The surface this binder covers is a stretch of exposed strands flanked by loops and short helices, where hydrophobic side chains lie among lysines, an arginine and several acids. It belongs to a DUF3237 family protein from Pseudomonadota.

Target sequence: MNDVGVFRWLVVSAMTCTLWVSSALARAEGWDMEPRDPPGYELVMQLVVTCTEPETMGGSSDKSKDGIRDEIWPIVGGKFVGKGIRGTVVPGGGDFPVVRPDGVVVVDALYRLKTDDGVTIIIHNKGLAYESQPEVEKYRLVPEFIAPQGKYDWLNKHVFVSTLVWPVPESMKVTHKLNENDRLIEVYKVL

Starting design, a 64-residue minibinder: MLSPNEIILASFDEYDEFLEANGLPDPVRSADPEDPDDFGVFSSPEEFAAFIAAFQAYLEEIDA

Backbone model:
């Protein structure tokens, strides 16, 4: 169906106002791009990751010319629930962020998960945190999992993205004692 | 309103106690994550929702 010239012009008067107001660049479609396999997503796991108060390096480093490494967030516990998987976050990991000169934060967290049936899984969650509008931070991360072969190796076979919500929503504090340094990580399988 | 996973996540230790008290295997772990229609030991989303409601009732009881 490539009589797009006439069809696009006939439909454009109503949709042009929509595309013009959209924060998505209207010119993206002006390049005659037609998505053939746009990705979807499915929420598959939620984690509450428990951090301590941050450790600070107390100053700049000559090895930090790419950005500021000041706060380090030790990971000391947590819990996770997903479809077909549940368990705890093993203490000993951490997030080692870099604040770039443009203000974007590079997230770099490495830690371990332990399933309730005793399987250890490595998670390395990297990506960007940035202010999408005044006082609104947005996290867009790409967690990579290393799971042993078996019931959890589906974690090795997909591309995932995640968000980070901080503070954890008040509604989730009913019977669970959360500290102010807990983070809600939501993991989505890219479809 | 919290989803089933969020309810369990928010009350993680109490969920373990609930499972043990009822002699249940964890139905969350029994589901195949690659099958969108698999509810593990439950035959329907309604049965799963009833299980979650029972857990929520348990939480209210121990908070009373």
């Amino acid at each position: 169906m490539n009589d797009v010239g006439v069809f696009r012009w006939l439909v454009v008067s109503a949709m042009t106002c929509t595309l013009w107001v959209s924060s998505a660049l209207a010119r993206a479609e002006g390049w005659d791009m037609e998505p053939r396999d746009p990705p979807g997503y499915e929420l598959v796991m939620q984690l509450v990751v428990t951090c301590t108060e941050p450790e600070t390096m107390g100053g700049s480093s000559d090895k930090s010319k790419d950005g500021i490494r000041d706060e380090i967030w030790p990971i000391v516990g947590g819990k996770f629930v997903g479809k077909g998987i549940r368990g705890t976050v093993v203490p000993g990991g951490g997030d080692f962020p870099v604040v770039r000169p443009d203000g974007v934060v590079v997230v770099d967290a490495l830690y371990r998960l332990k399933t309730d049936d005793g399987v250890t899984i490595i998670i390395h969650n990297k990506g960007l945190a940035y202010e999408s509008q005044p006082e609104v931070e947005k996290y867009r991360l790409v967690p990579e999992f290393i799971a042993p072969q078996g019931k959890y190796d589906w974690l090795n076979k997909h591309v995932f993205v995640s968000t980070l919500v901080w503070p954890v929503p008040e509604s989730m504090k009913v019977t669970h004692k959360l500290n102010e340094n807990d983070r809600l990580i939501e993991v989505y399988k890219v479809l | 309103m919290l989803s089933p996973n969020e309810i369990i996540l928010a009350s993680f230790d109490e969920y373990d106690e609930f499972l043990e008290a009822n002699g249940l295997p964890d139905p969350v772990r029994s589901a195949d994550p690659e099958d969108p229609d698999d509810f593990g030991v439950f035959s329907s989303p309604e049965e799963f929702a009833a299980f979650i409601a029972a857990f929520q009732a348990y939480l209210e009881e121990i908070d009373a």

The binder's first helix lays L9 against the target's V48, F80, V81 and M172. Its second helix sets F12 on the strands around target V81 and R86, and a long loop then runs past target K83 toward W154 and K189.

Structures and outcomes here are computed, not measured, with each change judged by how a model rates the predicted interface. Every trial makes substitutions in the binder and is compared with the reference, the best design so far.

Trial 1, L9F + D38M + D63E, underperforms badly in silico, and the model cannot place the binder reliably. In the reference, L9 is surrounded by target Q46, V48, K79, F80, V81 and M172, while D38 and D63 only graze the target. A phenyl ring may be too bulky for that site, though the other substitutions could contribute.

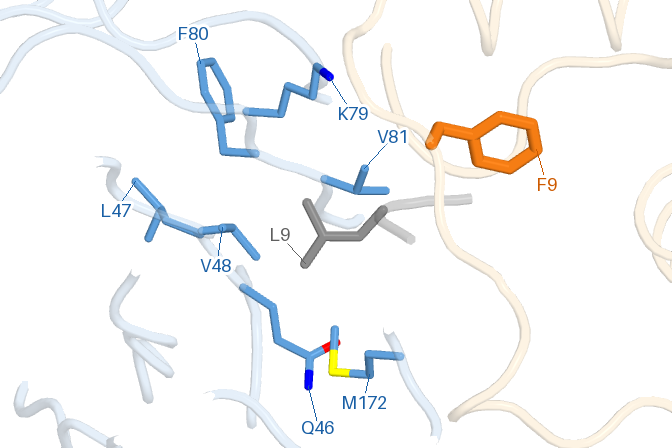
L9F near target V48, F80, V81 and M172, overlaid on the reference pose, with the old side chain gray, the new one orange and target residues blue. Dashes in these pictures mark polar contacts in a single prediction; some don't hold up in repeat predictions, and the text doesn't count them.

Trial 2, I8V + R29M, comes out ahead in the prediction. Valine keeps isoleucine's contact with target V81. R29 had a salt bridge to target D116 but also sat near the positive K151. M29 instead rests against target I85, R86 and D117 and hydrogen-bonds to K151 through backbone. A neutral, flexible chain may suit this patch of mixed charge, although I8V could share the credit. Both enter the reference.

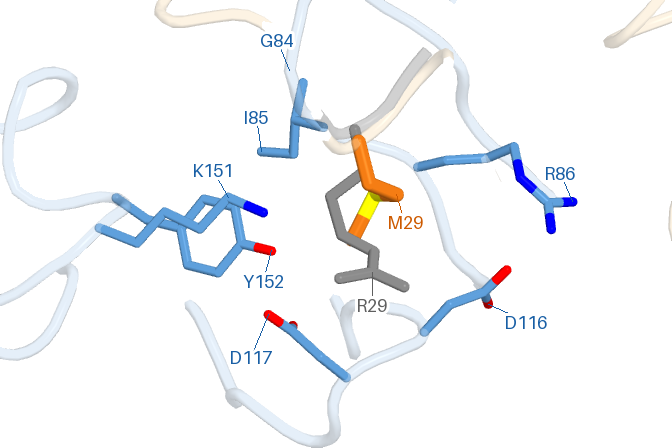
R29M beside target I85, R86, D116, D117 and K151.

Trial 3, E6R + Y15D + D32E, is predicted to destabilize the complex severely, leaving no trustworthy arrangement. Binder E6 hydrogen-bonds to target Q46 but lies near the acidic E186, so arginine looks reasonable on charge alone. Its length may not fit, or the damage may come from losing Y15's ring against target R86. D32 has little contact to lose.

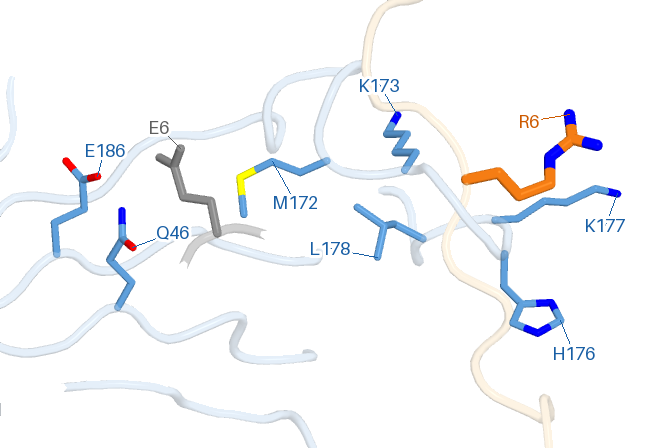
E6R on the reference pose, near target Q46, M172 and E186.

With A10I + Y15I + V28H, trial 4 falls far behind in the prediction, and the binder's position becomes uncertain. A10 touches target M172, while Y15 and V28 both lean on target R86. V28 also forms a backbone-to-backbone hydrogen bond with target G84. Reshaping two of the arginine's neighbors at once is a plausible cause.

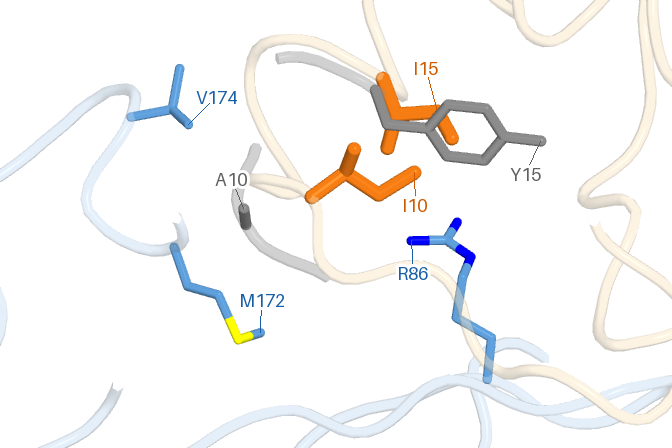
A10I and Y15I on the reference pose, with target R86, M172 and V174.

Trial 5, M29R + S43D + P45E, underperforms by a wide margin in silico and yields no dependable complex. Restoring arginine gives up methionine's fit against target I85 and R86 and probably returns a positive charge to K151's vicinity. Binder S43 and P45 have no lasting target contacts, but changing them could affect the binder's own shape.

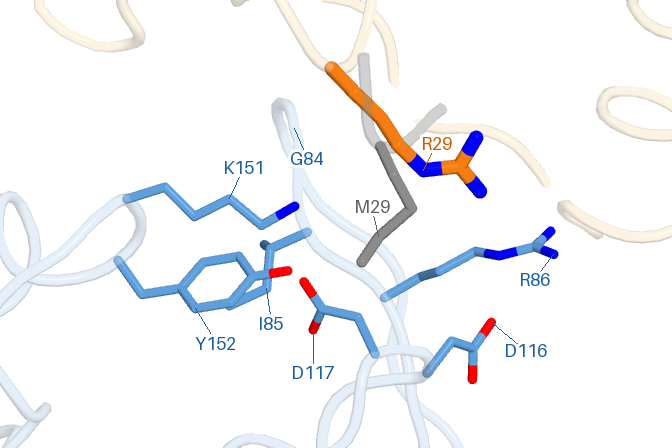
M29R among target I85, R86, D116 and K151.

In trial 6, N5S + D16E + A31V comes out far behind in the prediction, with no convincing placement. Binder N5 touches target V81, D16 forms a salt bridge with R86, and A31 sits against K83. Each substitution is modest, but each changes the reach or bulk of a contacting side chain, and the effects may add up.

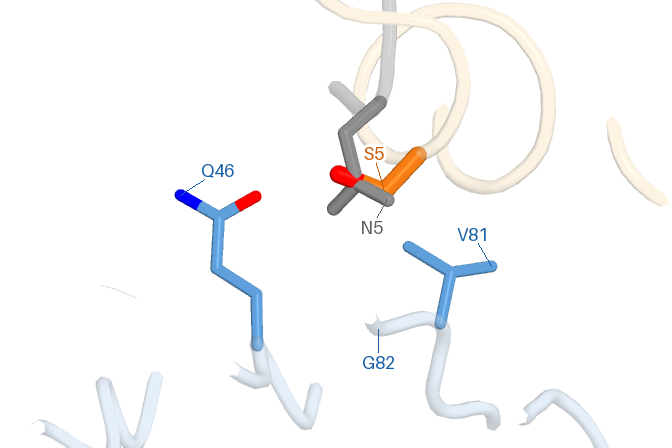
N5S next to target Q46, V81 and G82.

Trial 7 combines S3W + E6R + D26E and is predicted to destabilize the complex greatly. The model no longer settles on a binding mode. Tryptophan adds bulk where S3 just brushes target Q46, E6R again replaces a hydrogen-bond partner of Q46, and D26E lengthens an acid paired with target R86. Crowding near Q46 is one possible explanation.

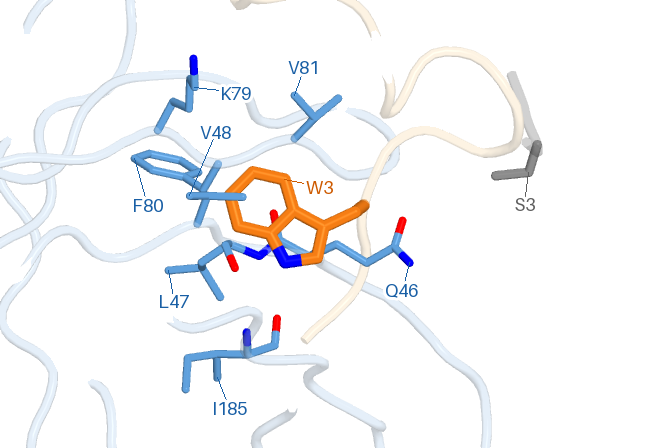
S3W on the reference pose, near target Q46, V48 and V81.

L2A + F12W, trial 8, heavily underperforms in silico, and its docking is unreliable. Alanine shortens a side chain that touches target S171. F12 spreads across target K79, V81, R86, G87 and T88, where the glycine leaves room for a ring to lie close to the backbone. Tryptophan's larger ring may not fit there.

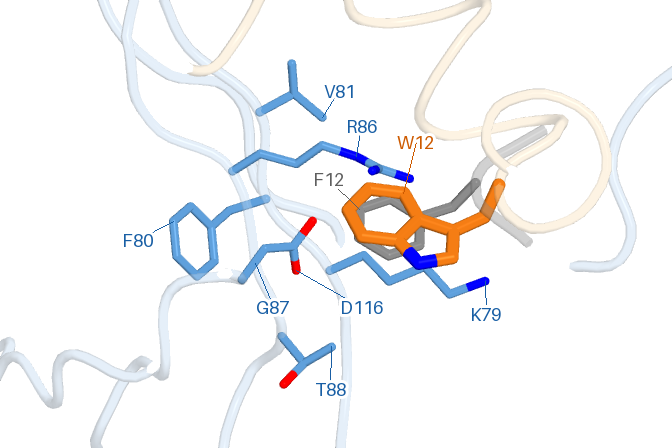
F12W over target K79, V81, R86, G87 and T88.

Trial 9, E6S + A10L, lands far behind in the prediction, without a credible pose. Serine is probably too short to reproduce E6's hydrogen bond to target Q46, and leucine puts a branched side chain where A10 meets target M172. Removing the negative charge near target E186 is not enough to make this pair favorable.

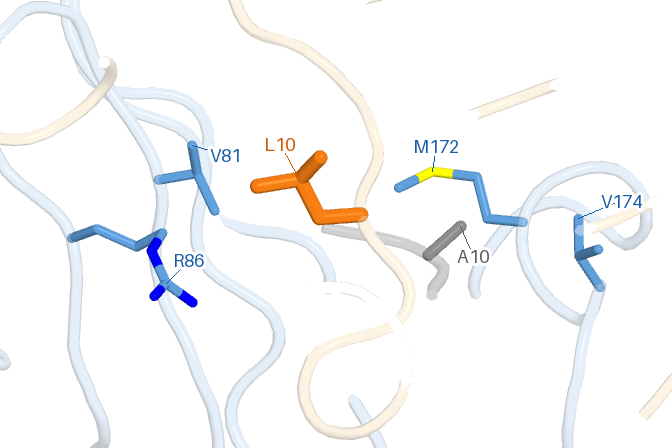
A10L on the reference pose, near target M172 and V174.

For trial 10, L9V + E34F, the model predicts a strongly destabilized complex that it cannot position with confidence. Valine has less reach into L9's hydrophobic site. E34 lies against target W154, hydrogen-bonds to H158 and forms a salt bridge with K189, and phenylalanine can supply neither polar interaction. Either loss could be responsible.

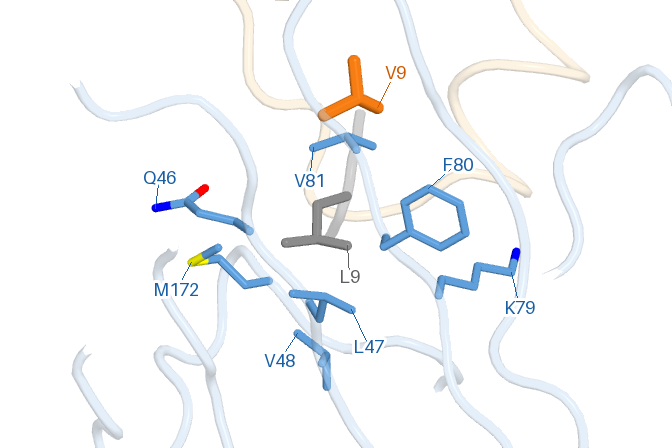
L9V facing target V48, F80, V81 and M172.

Trial 11, L9N + F12Y + A31N, underperforms sharply in silico and leaves the pose unresolved. Asparagine brings a polar amide to L9's place beside target V48 and V81, while tyrosine adds a hydroxyl to F12's ring. Burying polar groups without partners is costly and may explain the result. A31N also alters the contact with target K83.

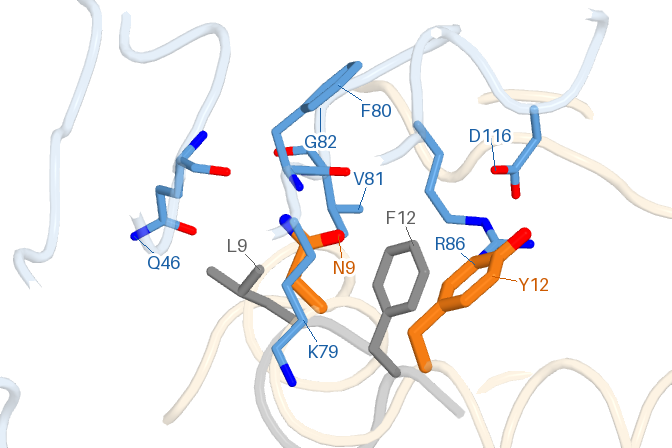
F12Y and L9N on the reference pose, with target Q46, K79, V81 and R86.

Trial 12, A10K + D35E + F42Y, outperforms the reference in silico. K10 keeps alanine's contact with target M172, reaches V174 and hydrogen-bonds to the backbone of S171, replacing a backbone hydrogen bond to T175. Lysine's slender chain and polar tip may suit this edge better than the branched isoleucine and leucine tried earlier. E35 preserves the backbone hydrogen bond to target K83, and binder Y42 makes no regular target contact. K10 is the likeliest contributor, though it is not tested alone. All three are carried forward.

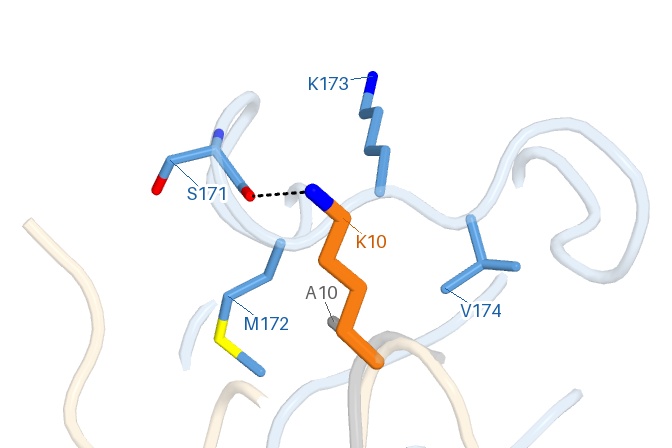
A10K beside target S171, M172 and V174.

Trial 13, D13Q + M29L + E34V, is predicted to be far less stable as a complex, and its geometry is uncertain. D13 now only skims target R86. Leucine keeps position 29 hydrophobic but may not follow methionine's path along target I85 and R86. Valine removes the acid that lets E34 engage target H158 and K189, which seems the larger chemical loss.

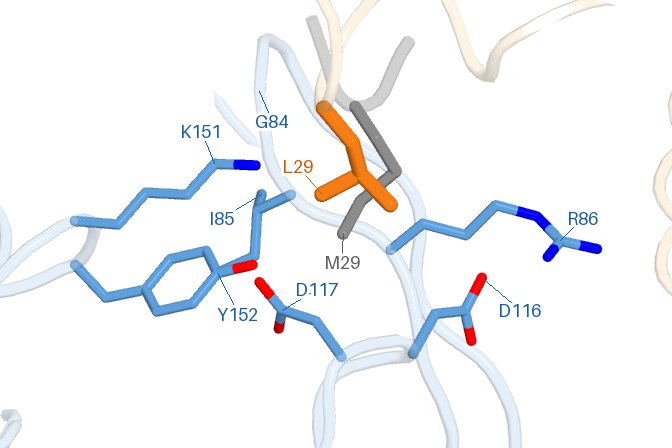
M29L on the reference pose, near target I85, R86, D117 and K151.

L9A + F12M + D32E puts trial 14 far behind in the prediction, with no reliable docking. Alanine strips away most of L9's side chain, and methionine replaces F12's flat ring with a flexible chain. Both hydrophobic anchors around target V81 change together, which probably matters more than D32's glancing contact with target K83.

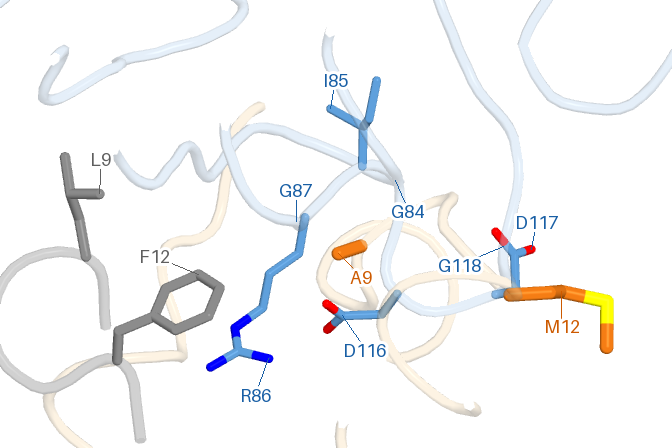
F12M and L9A on the reference pose, with target I85, R86, G87 and D116 drawn.

Trial 15, L2K + V28L + D38E, underperforms greatly in silico, although the binder still has a defined pose. K2 retains little of leucine's contact with target S171. L28 keeps the backbone bond to target G84 but loses valine's contact with R86, and E38 stays marginal beside K83. Elsewhere, binder N5 and E6 lose their hydrogen bonds to target Q46, and N5 its bond to the V81 backbone. A salt bridge gained between binder D13 and target K79 does not compensate, suggesting that the first helix's seating matters more.

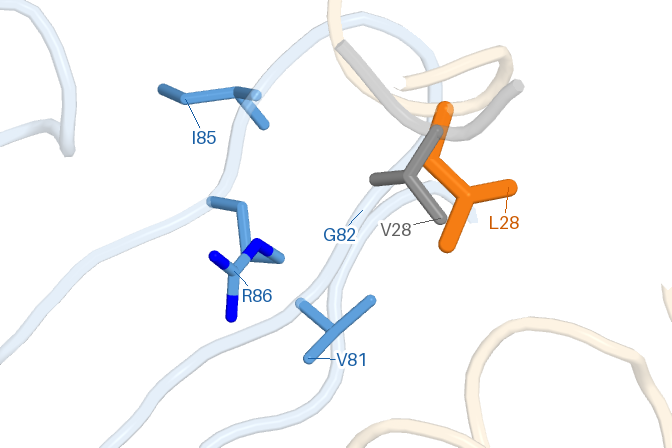
V28L near target V81, G82, I85 and R86.

Trial 16, D37N + S43D + D63A, is predicted to stabilize the complex. None of the three original residues contacts the target consistently, and afterward only N37 comes within grazing distance, at target K83. Binder L2 gains contact with target M172, but the contacts do not really explain the improvement. S43D was also in trial 5, a reminder that a poor combination does not rule out each member. This variant becomes the reference.

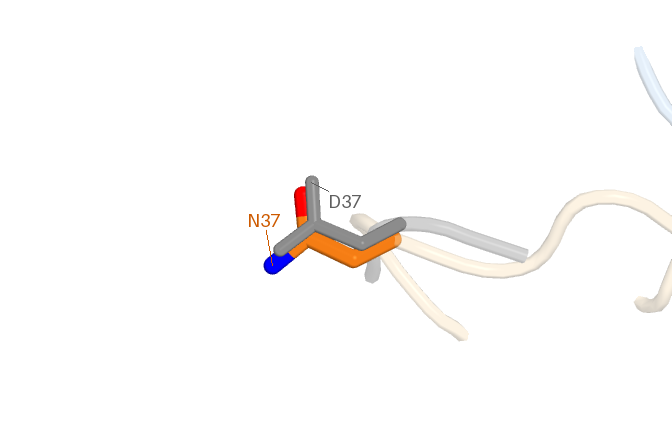
D37N, with no target residue close enough to be drawn.

Trial 17, E6D + E34I + E35I, comes out a long way behind in the prediction and cannot be placed with any certainty. Aspartate keeps E6's charge but shortens its reach toward target Q46. Isoleucine at 34 cannot form the salt bridge to target K189, and at 35 it may distort the backbone that bonds to target K83.

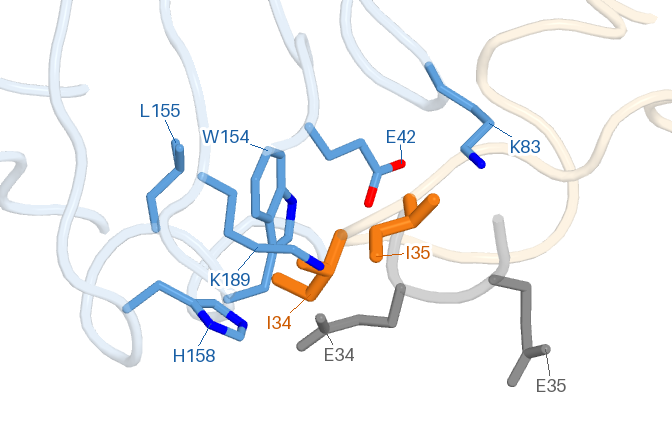
E34I and E35I on the reference pose, near target K83, W154, H158 and K189.

Trial 18, K10L + D38F, is predicted to destabilize the complex substantially, leaving the pose in doubt. Leucine has no counterpart to the amino group that lets K10 hydrogen-bond to the backbone of target S171. Phenylalanine puts a hydrophobic ring at a loop position that hardly meets target K83. The result echoes the leucine in trial 9, but neither trial isolates position 10.

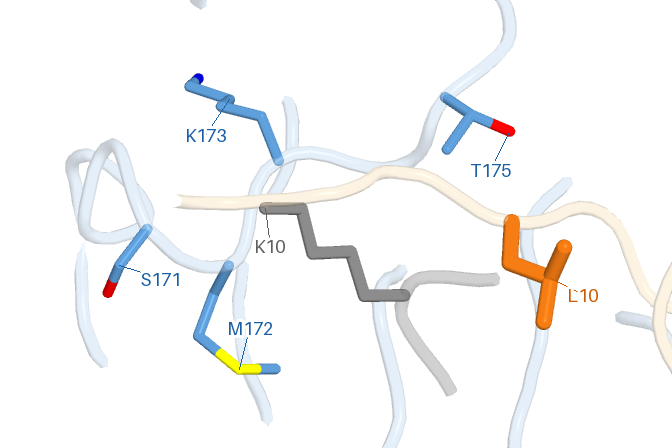
K10L on the reference pose, beside target S171, M172 and K173.

The best design overall comes from trial 16 and carries I8V + A10K + R29M + D35E + D37N + F42Y + S43D + D63A. It far outperforms the start in silico, and its interface is predicted with confidence.

Final design: MLSPNEIVLKSFDEYDEFLEANGLPDPVMSADPEEPNDFGVYDSPEEFAAFIAAFQAYLEEIAA

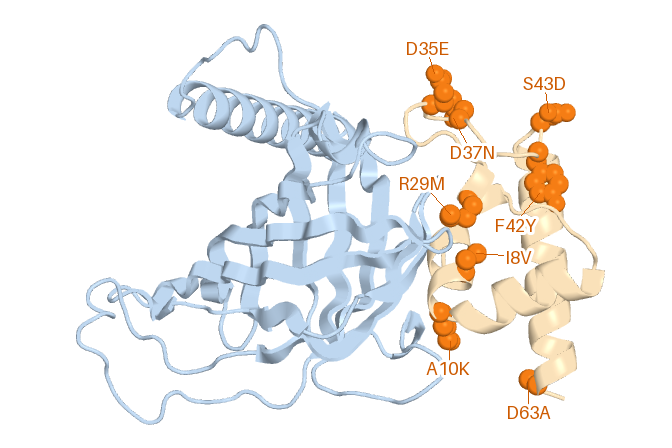
The final complex, with the target pale blue, the binder pale orange and side chains that differ from the start as orange spheres.

Because every trial changes several residues, what this target wants has to be inferred from recurring patterns. The predictions favor a hydrophobic center with closely matched shapes: leucine at binder position 9 against target V48, F80, V81 and M172, and phenylalanine at 12 across the strand bearing R86 and G87. Every variant that changes either one fares far worse, whether the replacement is larger, smaller or more polar.

Around that center, the predictions favor binder N5 and E6 hydrogen-bonding to target Q46, with leucine at 2 and lysine at 10 meeting target S171 and M172. Target R86 is best served by binder Y15, V28 and M29 alongside it and D16 as its salt-bridge partner. Further along, the binder's loop should keep its backbone bonds to target G84 and K83, and a glutamate at 34 for target H158 and K189.

The predictions argue against branched hydrophobic residues at binder position 10, hydrophobic replacements for E34, and changing E6 merely because another acid lies nearby. Even conservative substitutions at contacting positions call for caution, since this surface appears to select for length and shape as well as charge.